# Editing a nanobody against Streptomyces LigA

The target was the LigA protein from Streptomyces, possibly a single domain of it: MTVSKTPEQQWAATQKRLDGLKPAVARFTICDDLDLRSRLAQAKEDAADAENLLRNLTADDAPNRMLYEQRAETARTALAEAQKAFDAKAVVLRFTAIPRRELEELQAKHPASEQEESEGADFSINTFAPALISAASLDGMPVDYAQHCMDTWSSADARGLWQAAWSIQHAARTDLGKG

The starting binder was a nanobody of 126 residues: DVQLVESGGGLVQAGGSLRVSCAASGRIDAGYIVGWFRQAPGKEREFVAAIDLFFRTKYYADSVKGRFTISRDSAKNTVYLQMNSLKPEDTAVYYCAASTPRNVDDFFRPENIEYWGQGTQVTVSS

This is the structural model for those sequences.
Amino acid sequence: MTVSKTPEQQWAATQKRLDGLKPAVARFTICDDLDLRSRLAQAKEDAADAENLLRNLTADDAPNRMLYEQRAETARTALAEAQKAFDAKAVVLRFTAIPRRELEELQAKHPASEQEESEGADFSINTFAPALISAASLDGMPVDYAQHCMDTWSSADARGLWQAAWSIQHAARTDLGKG
Amino acid sequence: DVQLVESGGGLVQAGGSLRVSCAASGRIDAGYIVGWFRQAPGKEREFVAAIDLFFRTKYYADSVKGRFTISRDSAKNTVYLQMNSLKPEDTAVYYCAASTPRNVDDFFRPENIEYWGQGTQVTVSS
């Protein structure tokens, strides 16, 4: 191996690349319009079905190929329209990983109660979750509002909000093989 | 990545009790739902029990309610299934399962599970 740079020069170049890495971002999307959500879900199903039928055509199906192509194009157009309508009404919240030391310090401020520990909890869910949601928010969500979400939103929406903030803390940028 | 290893299966008489354990390697934390499925010979894999590690809510299939109890020991990163009043119908391979669904209902479907254990045999003799 031929080395044209000193170890210090090689590290400086590597450090610049590391310092330039973008932080991982999780998105949490919420939409209260049930009709838009249903329309989007159906359009996704229809598009997937139409593409699958087109992909599986055989030579015996050649007389019908144009019909299947038209169905697929119609489904793609309907999906694009449904997606656009959904995106216009949806609210997107964004979260990022906080530094490891800050995460550990934050978690340490919210120890599980004795009862929570007996149920298997590692920390106080009721106080740590809103603290983390706020600390990880790229939208600047204050902790009072995060608490409000956890207290008043449906179980599924509260879990989703927590999941977005919590999971990004553990998303590795080195896991290239994850399925 | 998460690896799940079951243990504690075996042969037990009807009416008896058995506890199976699922030890996790890797990160199993408050973002996960962890639970148990079982598969009897010639049958599809079916949901048995789950615990939501965030809300700590426990879920049971109707066929095991009142007889089975799921619990977690976070210090050992282990989930347990205590099976009491066992019946021959409970004979199956029991699989530990883990995933991070947005809605807990998605956990009840085997196709939505992210991580499976290898399974442990539970046999209940009459």

The site lay on the target's helices, including E116, E119, I125, M150 and much of the stretch from A156 to H170, and on a loop from G120 to F123. The nanobody reached it with all three CDR loops and part of its framework. Every edit was to the nanobody, and numbering runs sequentially along each chain, without an antibody scheme.

Keep in mind that all structures and outcomes here were computed, and none was measured in an assay.

## Trial 1: G31R

G31R, in CDR1, was expected to weaken binding. The glycine had made backbone hydrogen bonds to the target's R159 and Q163, and with arginine the complex could not be modelled confidently. Perhaps there was no room for a long side chain, especially a positive one beside R159.

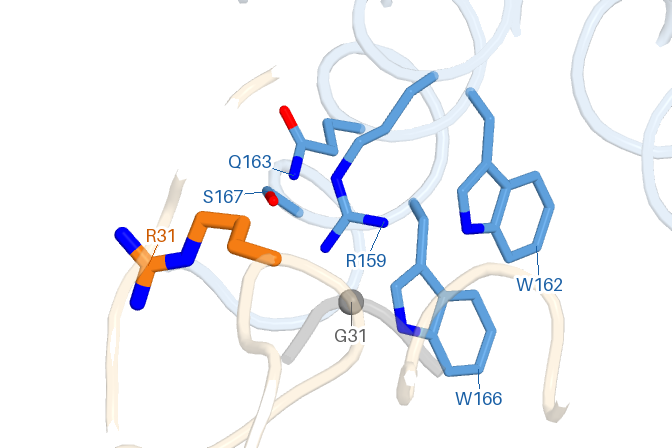
G31R near the target's R159, W162 and Q163, with the old side chain gray, the new one orange and target residues blue. These views use one predicted model apiece and draw its polar contacts as dashes; the text goes by what most predictions agree on, which may be fewer bonds.

## Trial 2: A30F

The A30F variant was a worse predicted binder than the starting design. This CDR1 alanine had rested against the target's F123 and made a backbone hydrogen bond to W162. Phenylalanine left the binding geometry uncertain. Aromatic neighbours might seem inviting, but a rigid ring may not have fitted between them.

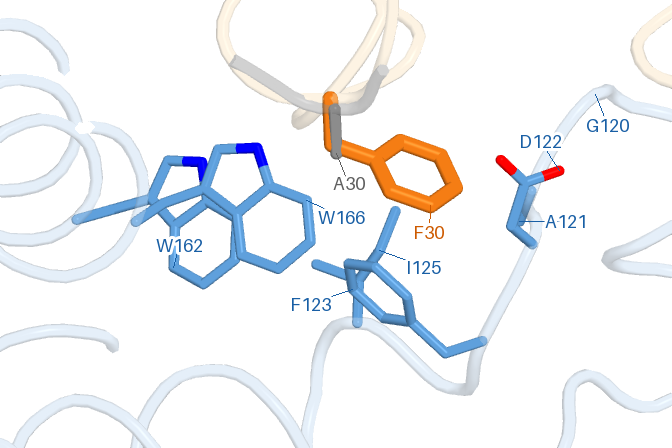
A30F beside the target's F123, I125, W162 and W166.

## Trial 3: F55K

After F55K, in CDR2, the predicted affinity was lower. The phenylalanine had lain against the target's R159, as aromatic rings often do with arginine. No reliable arrangement emerged with lysine, possibly because it brought two positive charges together.

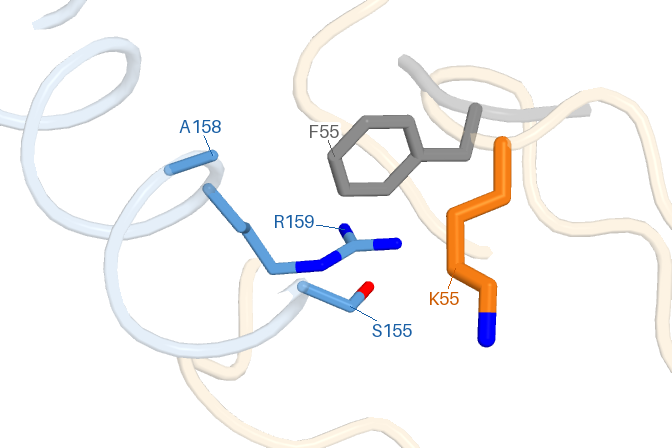
F55K near the target's S155, A158 and R159.

## Trial 4: R102L

R102L, in CDR3, weakened the modelled affinity. The arginine had only grazed the target's A156 and R159, yet the leucine variant could not be placed with confidence. Such light contacts don't explain the loss.

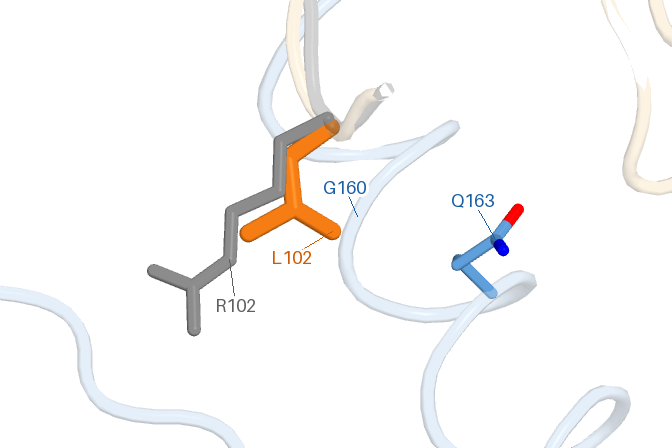
R102L with the target's G160 and Q163.

## Trial 5: D29M

With D29M, the nanobody was a weaker predicted hit. This CDR1 aspartate had both leaned on the target's W166 and hydrogen-bonded to it, and its replacement gave no dependable complex. Methionine is a poor hydrogen-bond acceptor, so that polar link may be what was missed.

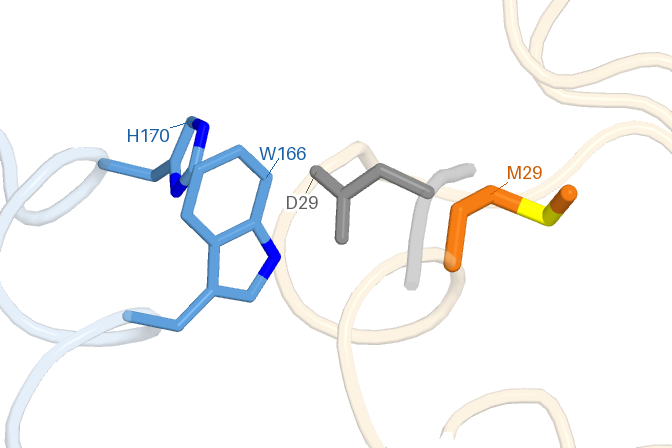
D29M next to the target's W166 and H170.

## Trial 6: F55L and T100I

Together, F55L in CDR2 and T100I in CDR3 were expected to weaken binding. F55 had covered the target's R159, while T100 had just brushed Q163. With both replaced, the nanobody's position was unresolved, and we can't assign the loss to either edit. The starting design remained the best so far.

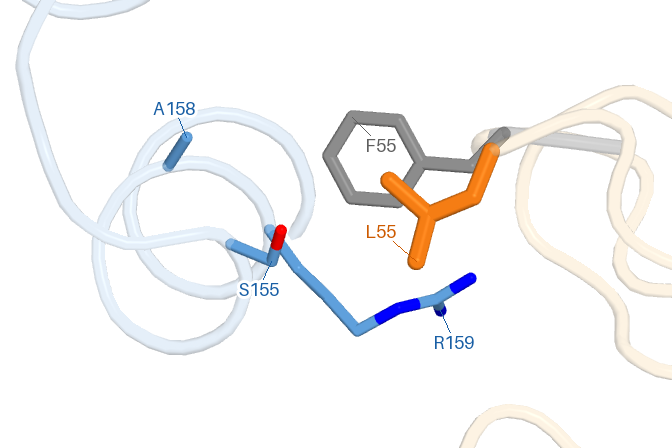
F55L, one edit of the pair, near the target's A158 and R159.

## Trial 7: G31W

The G31W variant was a worse predicted binder than the best design so far. Tryptophan replaced the glycine whose backbone had bonded to the target's R159 and Q163, and no convincing complex resulted. Since a neutral side chain had now fared poorly too, crowding seemed a likelier explanation than charge alone.

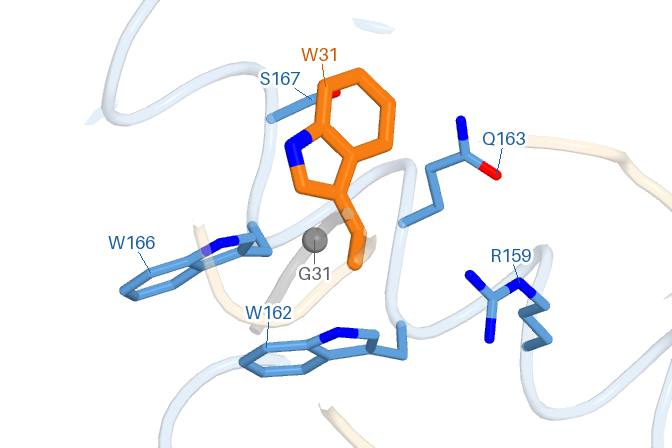
G31W among the target's R159, W162, Q163 and W166.

## Trial 8: R56L

After R56L, in CDR2, the predicted affinity was higher. The arginine had touched the target's E119 and A121 and formed a salt bridge with E119. Leucine gave up that bridge but settled against E119, G120, A121 and I125, and the nanobody's F54 gained contact with the target's F123.

Why might that trade pay? An exposed salt bridge competes with water, so covering nonpolar surface was plausibly worth more. R56L was carried forward.

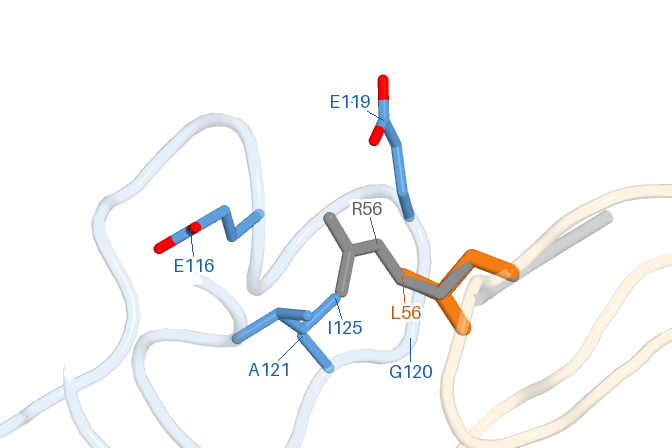
R56L against the target's E119, G120, A121 and I125.

## Trial 9: F55A

F55A improved the modelled affinity further. In the best design so far, F55 had pressed on the target's M150 and R159, whereas alanine made no lasting contact. Its neighbours shifted, though: the nanobody's F54 picked up R159, A30 packed against W162, and L56 reached E116. Meanwhile, Y32 lost a backbone hydrogen bond to R159, I33 lost its packing there, and F54 left F123.

A small residue may have let the loops reseat in a way that the larger lysine and leucine did not, although both were tried before R56L, and leucine only in a pair. F55A was kept alongside R56L.

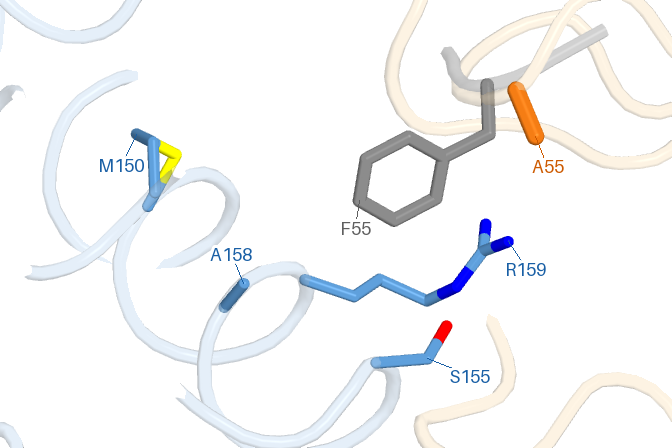
F55A near the target's M150, A158 and R159.

## Trial 10: L56K

With L56K, the nanobody was a far weaker predicted hit than the best design so far. Leucine had sat against the target's E116 and A121, and lysine produced no trustworthy arrangement. Despite the nearby glutamates, both positive residues tried here had trailed leucine, suggesting that this patch rewarded nonpolar contact.

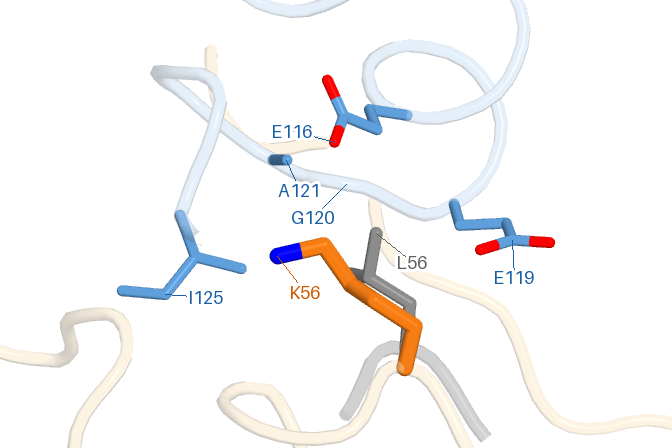
L56K near the target's E116, E119 and A121.

## Trial 11: D52S

D52S, in CDR2, was expected to weaken binding greatly. The aspartate had formed a salt bridge with the target's R159, and without it the docking became uncertain. Serine is shorter and uncharged, so it probably left that arginine, in the midst of the interface, without an adequate partner.

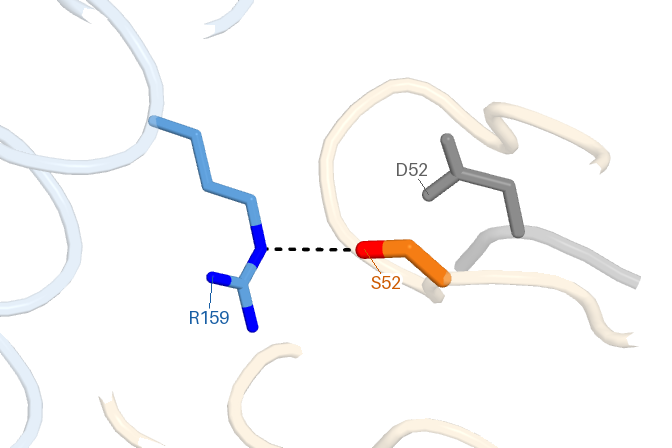
D52S with the target's R159.

## Trial 12: A30M and T100Y

The variant with A30M and T100Y was a better predicted binder than the best design so far. In CDR1, alanine had touched the target's F123 and W162. Methionine spread across A121, D122, F123 and I125, with backbone hydrogen bonds to W162 and W166. In CDR3, threonine's backbone hydrogen bond to Q163 gave way to tyrosine packing against that residue.

A flexible methionine may have fitted where phenylalanine, on the starting design, had not. Neither edit was tested alone, however, so the credit belongs to the pair. Both joined R56L and F55A.

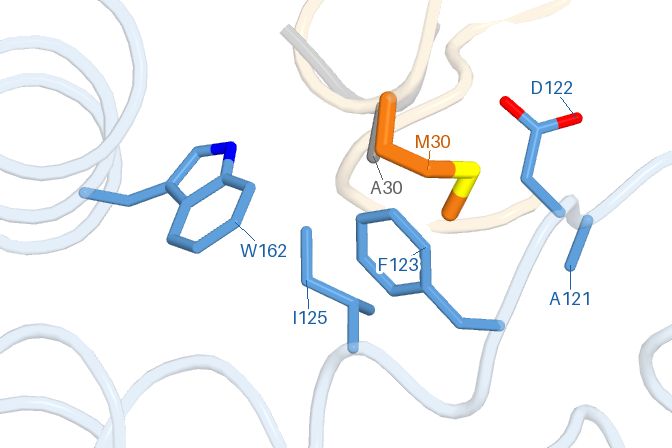
A30M, one edit of the pair, beside the target's A121, D122, F123 and I125.

## Trial 13: F54T and P101V

After F54T and P101V, the predicted affinity was far lower. F54, in CDR2, had nestled among the target's I125, M150, A158, R159 and W162. The backbone of P101, in CDR3, had hydrogen-bonded to Q163. The double variant had no well-defined placement, which could reflect lost packing, a changed loop shape, or both.

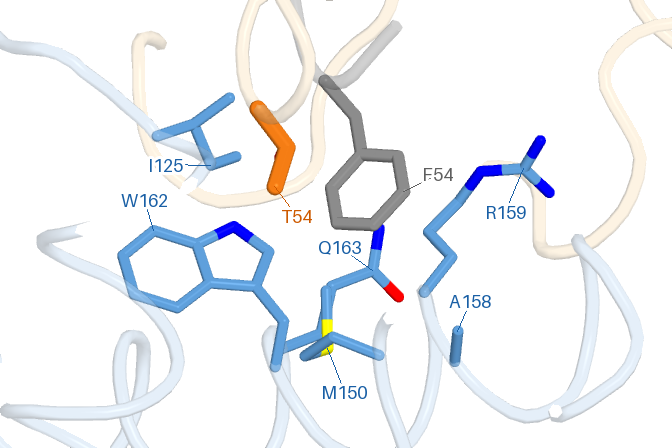
F54T, one edit of the pair, among the target's I125, M150, R159 and W162.

## Trial 14: F54T

F54T alone also sharply weakened the modelled affinity, again without a credible complex. So this edit was sufficient for a large loss, leaving the effect of P101V unknown. Small, polar threonine presumably could not fill the largely hydrophobic pocket lined by the target's I125, M150 and W162.

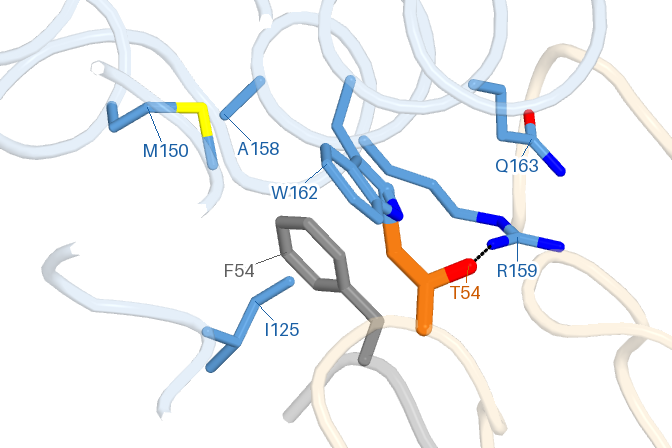
F54T with the target's I125, M150, A158, R159 and W162.

## Trial 15: I33W

With I33W, in CDR1, the nanobody was a far weaker predicted hit. Isoleucine and tryptophan alike only skimmed the target's R159, but the nanobody's R102 lost its contact with the target's G160. The bulky ring may have disturbed CDR3, though so small a change in contacts hardly accounts for the drop.

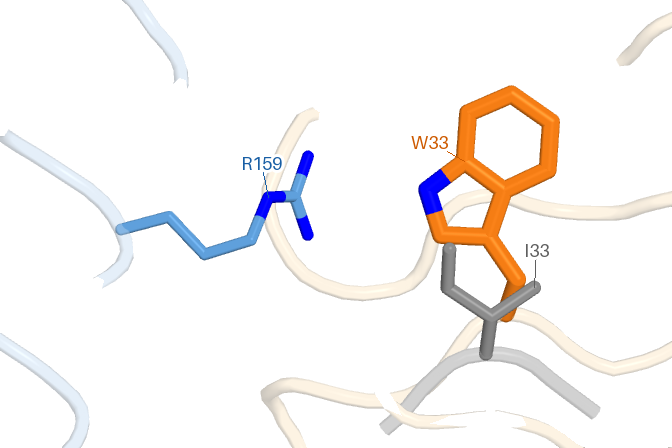
I33W near the target's R159.

## Trial 16: G31L

G31L was expected to weaken binding substantially. By now the glycine lay only lightly against the target's R159, W162 and Q163, and leucine made new contacts with I125, W162 and W166. The nanobody's L53 also reached G120, but M30 lost its backbone hydrogen bond to W162 and L56 came away from A121. As with arginine and tryptophan, added bulk probably disturbed a close fit.

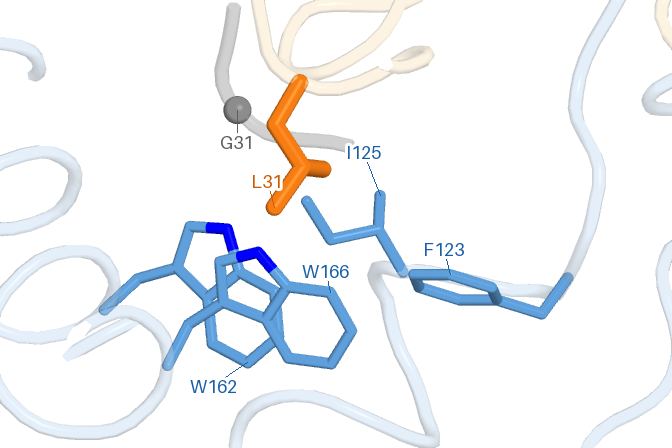
G31L beside the target's F123, I125, W162 and W166.

## The final design

The best design overall came from trial 12 and carried A30M, F55A, R56L and T100Y. It was predicted to bind far better than the start, with moderate confidence in the modelled interface.

Its sequence was: DVQLVESGGGLVQAGGSLRVSCAASGRIDMGYIVGWFRQAPGKEREFVAAIDLFALTKYYADSVKGRFTISRDSAKNTVYLQMNSLKPEDTAVYYCAASYPRNVDDFFRPENIEYWGQGTQVTVSS

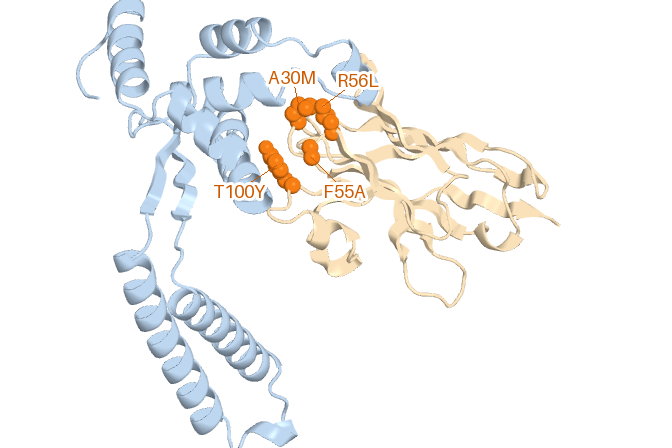
The whole final complex, with the target pale blue, the nanobody pale orange and the side chains that differ from the start as orange spheres.

## What this target wants from a binder

The predictions favored a large hydrophobic side chain at nanobody position 54, with phenylalanine filling the pocket by the target's I125, M150 and W162. They also favored aspartates at 52, opposite R159, and at 29, hydrogen-bonded to W166. Around these anchors, they preferred nonpolar leucine at 56 and small alanine at 55. Flexible methionine at 30 and aromatic tyrosine at 100, against Q163, were favored as a pair.

The nanobody's R27 against H170, R72 bonded to G120 and D122, and S74 against D122 also contributed contacts but were never edited. The backbone of P101 bonded to Q163, and R102, which lay on A156 and G160, had been preferred to leucine.

What the predictions argued against was replacing glycine at 31 with bulk, putting a large ring at 30 or 33, placing positive charge at 55 or 56, and giving up the ring at 54 or the acid at 29 or 52.